# Editing a nanobody against cystathionine beta-lyase

The target is cystathionine beta-lyase from Bacteroidota: MIKKVAYQSDEYIQLLDLRNRILRIPLGMDIQDDPLHEEVNDLHFGYFEGDQIIGTLILRDIGNQTFKMRQVAVSDHAQGKGIGQKMVHFSEKYAQEKNFKQIELNARDVAIPFYEKLGYQKIGNPFEEVSIIHYKMIKTL

The starting nanobody, numbered sequentially along its chain, is: QLQLVESGGGLVQAGGSMRLSCAASRNIGLPIVGWHRQAPGKQRELVAKIIRTSTDYADSVKGRFTISRDNTKNTVYLQMNSLKVEDTAVYYCAAFDEAAMTAYWGQGTQVTVSS

Folding the sequences together gives this model.
Amino acid sequence: MIKKVAYQSDEYIQLLDLRNRILRIPLGMDIQDDPLHEEVNDLHFGYFEGDQIIGTLILRDIGNQTFKMRQVAVSDHAQGKGIGQKMVHFSEKYAQEKNFKQIELNARDVAIPFYEKLGYQKIGNPFEEVSIIHYKMIKTL
Amino acid sequence: QLQLVESGGGLVQAGGSMRLSCAASRNIGLPIVGWHRQAPGKQRELVAKIIRTSTDYADSVKGRFTISRDNTKNTVYLQMNSLKVEDTAVYYCAAFDEAAMTAYWGQGTQVTVSS
Repeated sequence: MIKKVAYQSDEYIQLLDLRNRILRIPLGMDIQDDPLHEEVNDLHFGYFEGDQIIGTLILRDIGNQTFKMRQVAVSDHAQGKGIGQKMVHFSEKYAQEKNFKQIELNARDVAIPFYEKLGYQKIGNPFEEVSIIHYKMIKTL
Repeated sequence: QLQLVESGGGLVQAGGSMRLSCAASRNIGLPIVGWHRQAPGKQRELVAKIIRTSTDYADSVKGRFTISRDNTKNTVYLQMNSLKVEDTAVYYCAAFDEAAMTAYWGQGTQVTVSS
């Protein structure tokens, strides 16, 4: 079940733990060093299996009827269930229901085939983030 | 579906050397891999990582440890030289799979350095 999670709720803490385990700890980083105060107006979504969050993503309104999708992570215990694809599809439906016209994201080069299969297209020049080459990708809804 | 299995740990005298291996169950390229360790009563800490062609090390192991990989064997290595008693820990392999939007951890291998 995919649900919107309130900023600083108990579920938000679980969401941060998942992001930390998947996106930060493997790189020797800590989610608490992220600018979490900047997320107060973001839409946070969790994929729940019972009381456990097994997937997360953020939608940030960046103006011009565009959401930026950020911090997509799937639990390592949920392999092979297509959770990432389901969360992306949910975010697209949510955006359409809110009359948003496109979703933008920053993809590492290895993730480009995944997003291209879902209808996203590269735009602009590559850039480096966390010592890894990224491309901005967009999908018109 | 991706599994990481560490091996090569055991007992070694201080000043000695040991090589750890981390085998991946399938070939996914593994552009982001690392070794972590957790000593008794301590937090897990990053020891070494590879991001594509770049390597980075914790200050406590620089000059003594070397991370490497062999993509033909889907294996990541940690060569540990000039071992110290404080290097005693369970060592974990980690890899980030951006396509699956997740990270994988091995179950760990014990390294014990005796004086």

All structures and binding effects here come from a computer model's assessment of the interface, not from measurement.

## I32F/T102Y

What happens when two binder residues turn aromatic? Ile32 in CDR1 touches target Arg108 and Ile132, while Thr102 in CDR3 hydrogen-bonds to the backbone of target Val74 and Asp76.

Predicted binding is reduced, so the starting design stays. The model cannot place this variant reliably, leaving the cause open.

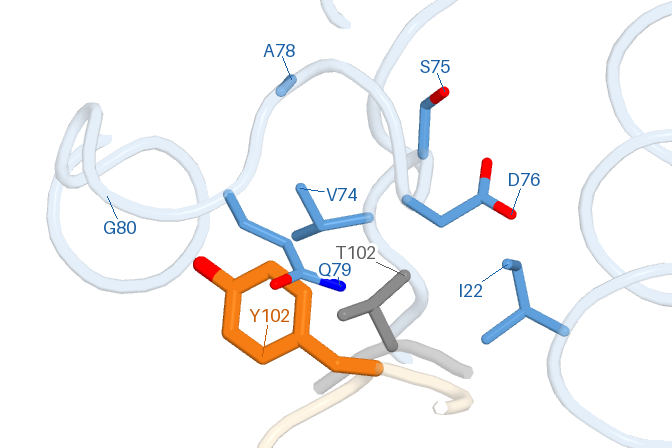
T102Y, with the old side chain gray, the new one orange, and target residues including Val74 and Asp76 blue. In every panel, a dashed line is a polar contact in that particular model; the text goes by what most predictions agree on, which may be fewer bonds.

## K49W/A103N

How do larger side chains fare here? Binder Lys49 hydrogen-bonds to the backbone of target Leu27, and binder Ala103 rests against target Ile22 and Pro26.

The calculation disfavors the pair, and it is dropped. Crowding is plausible, but there is no dependable structure to check.

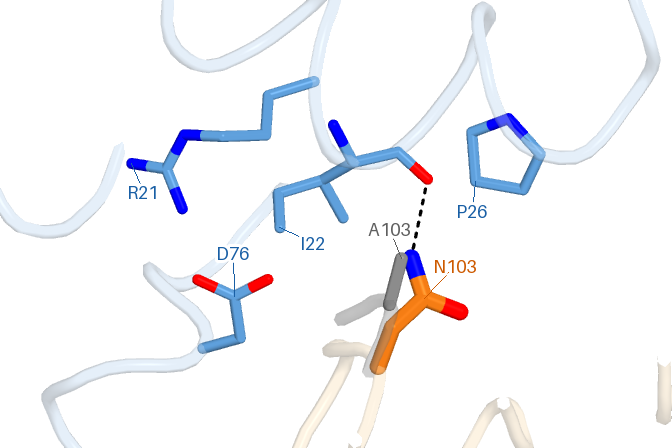
A103N beside target Ile22 and Pro26.

## I51E/M101G

Can two hydrophobic residues give way to glutamate and glycine? Binder Ile51 contacts target Leu27, Ser131 and Ile132, and binder Met101 occupies a pocket formed by target Val72, Phe114 and Tyr115.

The result is a predicted loss, and neither edit stays. The pose is uncertain, though both edits remove nonpolar surface that probably matters.

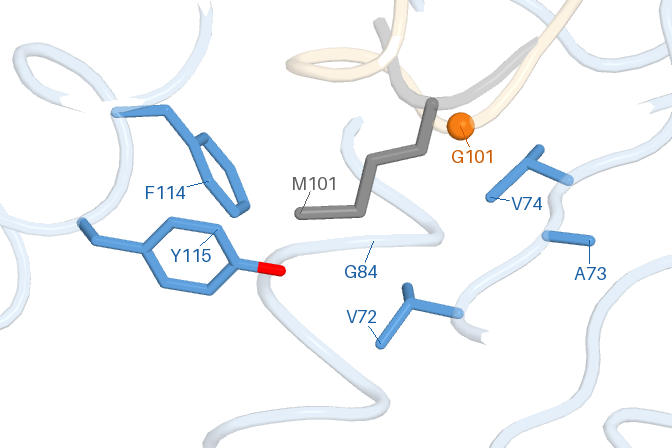
M101G among target Val72, Phe114 and Tyr115.

## M101F

Would an aromatic ring suit the same pocket in place of Met101?

The modelled interface improves, making this the best design so far. Phe101 keeps methionine's contacts, including a backbone hydrogen bond with target Val74, and adds packing against Ala73, Val74 and Gly84. The broad, rigid ring probably fills this hydrophobic space more completely.

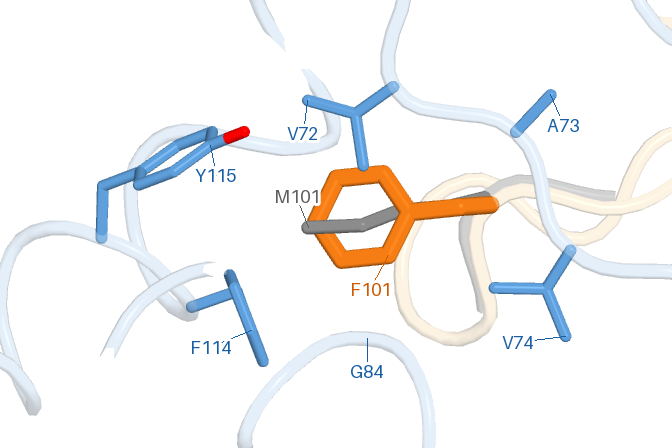
M101F surrounded by target Val72, Ala73, Val74, Gly84, Phe114 and Tyr115.

## R52K/F96L/E98K/Y104R

What does a more positive binding surface do? Binder Arg52 and Glu98 form salt bridges with target Asp109 and Arg108, respectively. Binder Phe96 touches target Ile22 and Leu23, and binder Tyr104 meets target Gln79.

A large predicted loss rules the variant out. No reliable pose emerges. Reversing Glu98's charge beside Arg108 is a reasonable suspect, but any of the edits could contribute.

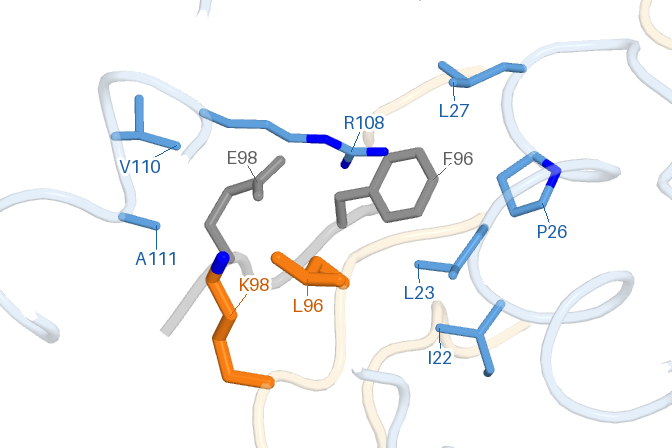
E98K and F96L, overlaid on the earlier pose, near target Arg108, Ile22 and Leu23.

## I32F/R52D

What if a ring at 32 accompanies a charge reversal at 52? In the best design so far, Ile32 only grazes target Leu27, Arg108 and Ile132, while Arg52 pairs with target Asp109.

This combination is computed to be favorable and is carried forward. Phe32 lies against target Pro26 and Leu27, while Asp52 loses the salt bridge and just brushes target Ile132. The new packing may outweigh that loss, although the edits' effects are not separated.

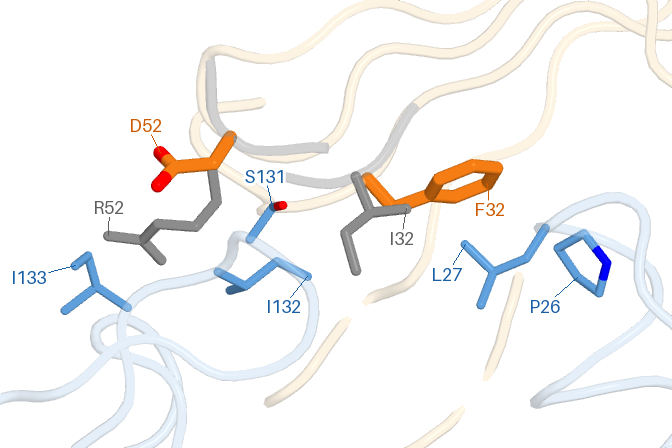
I32F/R52D near target Pro26, Leu27 and Ile132, with the old binder overlaid on the new pose.

## D52R/F101M

With Phe32 in place, how do two original residues compare? Binder Asp52 hardly reaches target Ile132, and binder Phe101 sits in the hydrophobic pocket.

The modelled interface deteriorates sharply, so Asp52 and Phe101 stay. Arg52 regains its salt bridge, while Met101 loses contact with target Ala73. Given M101F's effect alone, poorer pocket filling probably explains part of the drop.

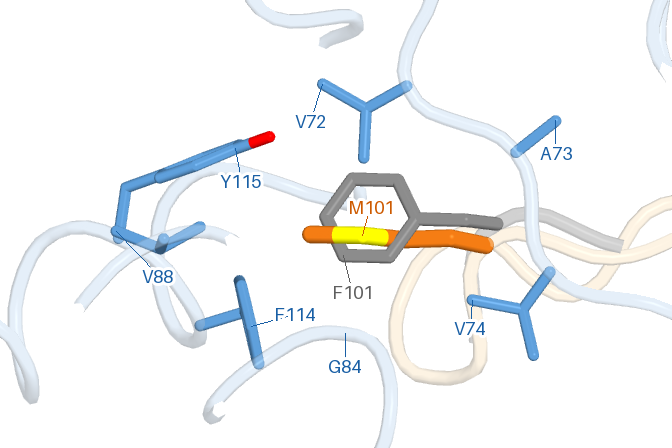
F101M among target Val72, Ala73, Phe114 and Tyr115.

## G29D/F32K/A94V/T102W

How does charge in CDR1 combine with bulk in CDR3? On the binder, Gly29 has no steady contact, Phe32 touches target Pro26 and Leu27, Ala94 skims Pro26, and Thr102 bonds to the target backbone.

Predicted binding is greatly reduced, and the edits are discarded. Tryptophan lacks threonine's hydroxyl, which may matter, but the model offers no trustworthy pose.

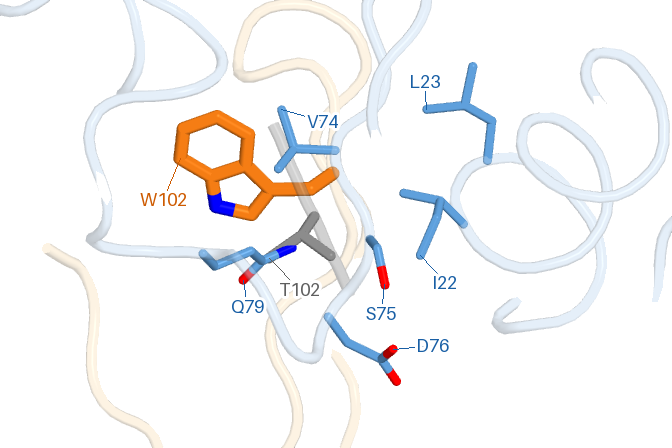
T102W near target Val74, Asp76 and Gln79.

## P31L/S54R

What do longer side chains in CDR1 and CDR2 bring? Binder Pro31 touches target Arg108, while binder Ser54 has no consistent partner.

They bring a predicted gain, and both join the best design so far. Leu31 packs against target Val110, and Arg54 hydrogen-bonds to the backbone of target Ser131. Either contact could help offset the hydrogen bond that binder Lys49 loses.

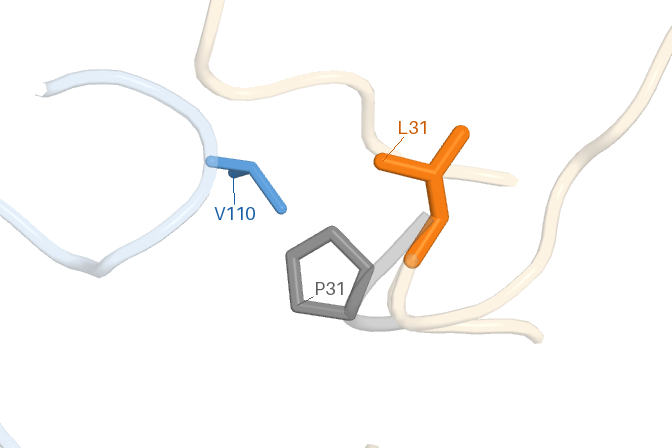
P31L beside target Val110, with the old binder superimposed on the new pose.

## F32V/E98W

Can position 32 shrink while 98 turns aromatic? Binder Phe32 covers target Pro26 and Leu27, and binder Glu98 touches target Val110 and pairs with Arg108.

The variant is disfavored by the calculation and set aside. Val32 keeps only Leu27, while Trp98 contacts target Arg108, Val110 and Ile132 without a salt bridge. Its packing apparently cannot make up for what the pair gives away.

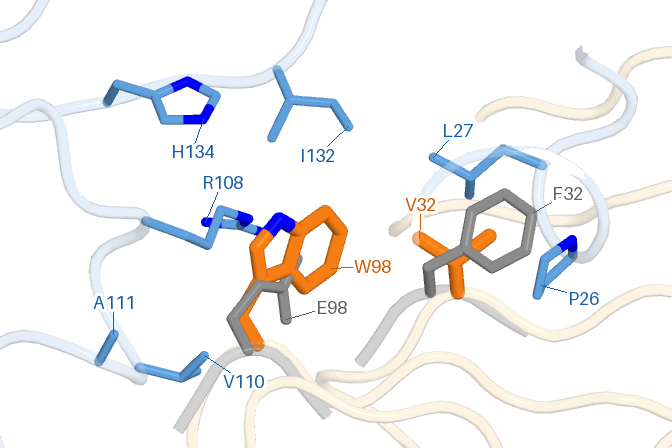
F32V/E98W with target Pro26, Leu27, Arg108 and Val110.

## F101W/T102H

Is there room for more bulk in and beside the pocket? Binder Phe101 sits inside it, and neighboring Thr102 bonds to the backbone of target Val74 and Asp76.

The pair is computed to be strongly unfavorable and is not kept. Trp101 reaches target Val88 and hydrogen-bonds to Tyr115, but His102 loses the Asp76 bond. That loss, or an overfilled pocket, may outweigh the added contacts.

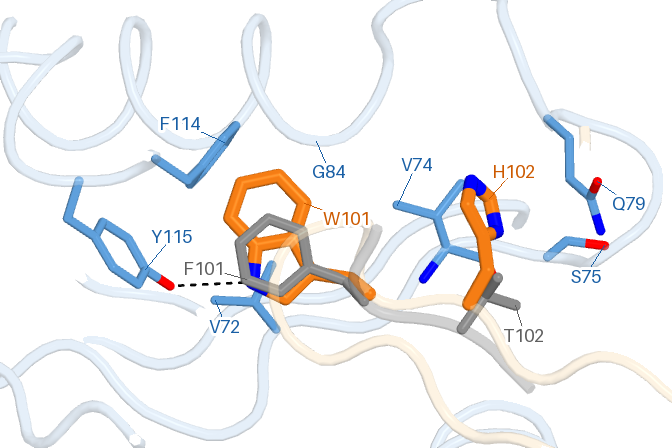
F101W/T102H near target Val74, Gln79, Phe114 and Tyr115.

## G29K/L30F/F32K/F96Y

What follows from reworking CDR1 and adding a hydroxyl at 96? On the binder, Gly29 lacks a steady partner, Leu30 touches target Val110, Phe32 meets target Pro26 and Leu27, and Phe96 lies against target Ile22 and Leu23.

Predicted binding is improved, and all four edits carry forward. Phe30 keeps Val110 and adds a backbone hydrogen bond to target Arg108. Tyr96 retains the old ring's partners, Lys29 makes no steady contact, and binder Lys49 recovers its hydrogen bond.

Lys32 lies along Leu27 and Arg108, despite the arginine's like charge. The added hydrogen bonds may compensate, but no single edit can take the credit.

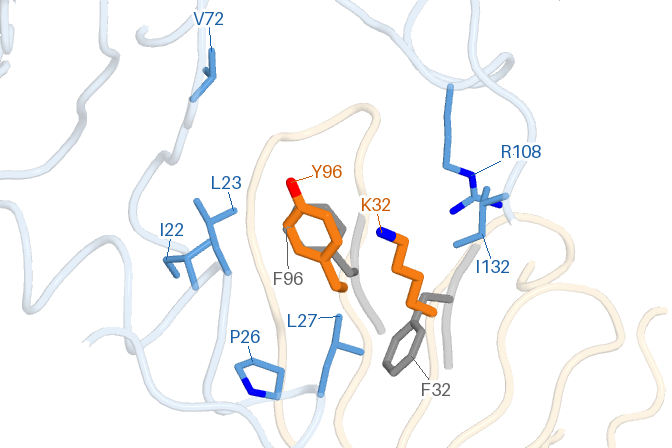
F32K and F96Y with target Ile22, Leu23, Leu27 and Arg108.

## T102M

Can methionine stand in for binder Thr102, which bonds to the target backbone and touches target Asp76 and Gln79?

The modelled interface deteriorates, so threonine stays. Met102 touches target Val74 and Asp76 but hydrogen-bonds to neither. This lone edit suggests that a small hydroxyl-bearing residue matters here, consistent with the losses in variants carrying tyrosine, tryptophan or histidine.

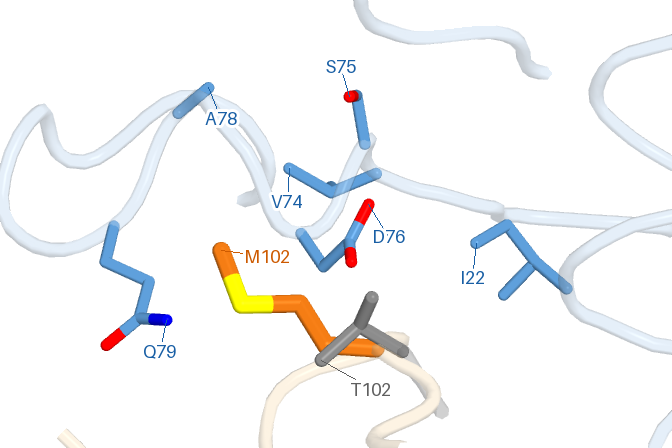
T102M beside target Val74, Asp76 and Gln79.

## L31F/A103S

Do a ring at 31 and a hydroxyl at 103 make a difference? Binder Leu31 now has no steady contact, while binder Ala103 rests on target Ile22 and Pro26.

Predicted binding is essentially unchanged, and neither edit is adopted. Phe31 finds no lasting partner. Ser103 keeps alanine's packing and bonds to Ile22's backbone, perhaps only repaying the cost of taking its hydroxyl out of water.

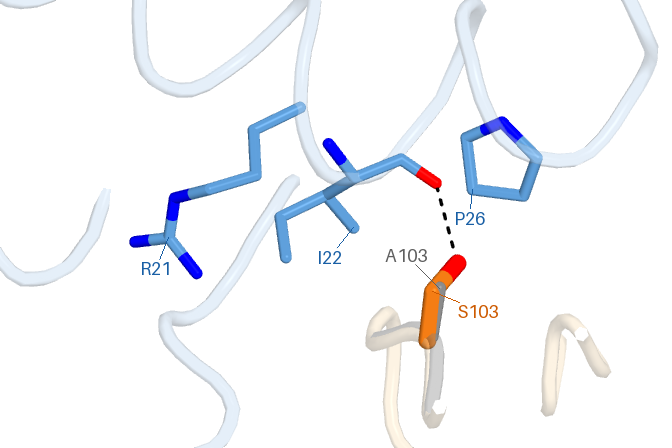
A103S beside target Arg21, Ile22 and Pro26.

## R54S/A103S

What if the same Ala103 edit comes with a serine at 54? Binder Arg54 currently hydrogen-bonds to the backbone of target Val130.

The calculation finds little difference, so the best design so far stands. Ser54 loses that contact, while Ser103 again bonds to target Ile22. The effects may cancel, or both may be small.

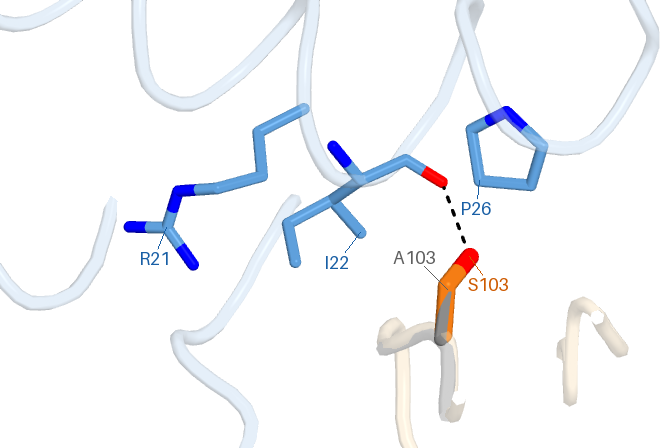
A103S in this variant, with target Arg21, Ile22 and Pro26.

## What this target wants from a binder

The overall best design carries G29K/L30F/P31L/F96Y/M101F along with I32K/R52D/S54R, and shows a large predicted gain over the start, with a confidently modelled interface: QLQLVESGGGLVQAGGSMRLSCAASRNIKFLKVGWHRQAPGKQRELVAKIIDTRTDYADSVKGRFTISRDNTKNTVYLQMNSLKVEDTAVYYCAAYDEAAFTAYWGQGTQVTVSS

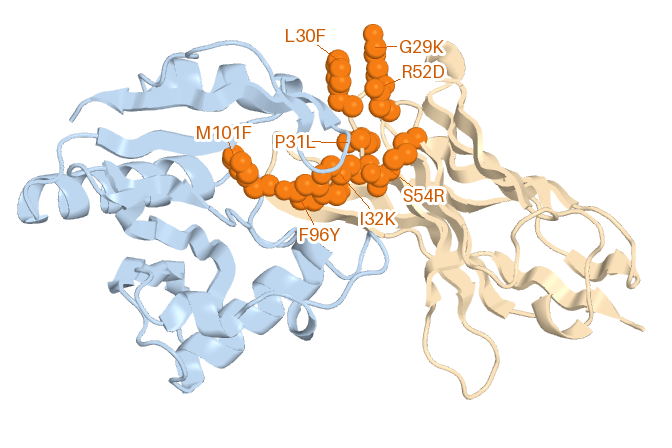
The final complex, with the target pale blue, the binder pale orange, and side chains that differ from the start as orange spheres.

The clearest preferences lie in CDR3. The predictions favor phenylalanine at binder position 101, in the pocket of target Val72, Phe114 and Tyr115, and threonine at 102, bonding to the backbone of target Val74 and Asp76.

On the weaker evidence of combined edits, they favor an aromatic ring at 96 against target Ile22 and Leu23, and glutamate at 98 opposite target Arg108. Binder Phe30 and Lys49 add hydrogen bonds, while binder His36, Ala103 and Trp105 surround target Pro26. Alanine or serine suits 103, and position 32 takes phenylalanine or lysine against target Leu27, depending on the accompanying edits.

The predictions argue against bulky replacements at 102, and they disfavor variants that shrink or enlarge Phe101 or remove Glu98's charge. An extra hydrogen bond or salt bridge does not by itself ensure better predicted binding.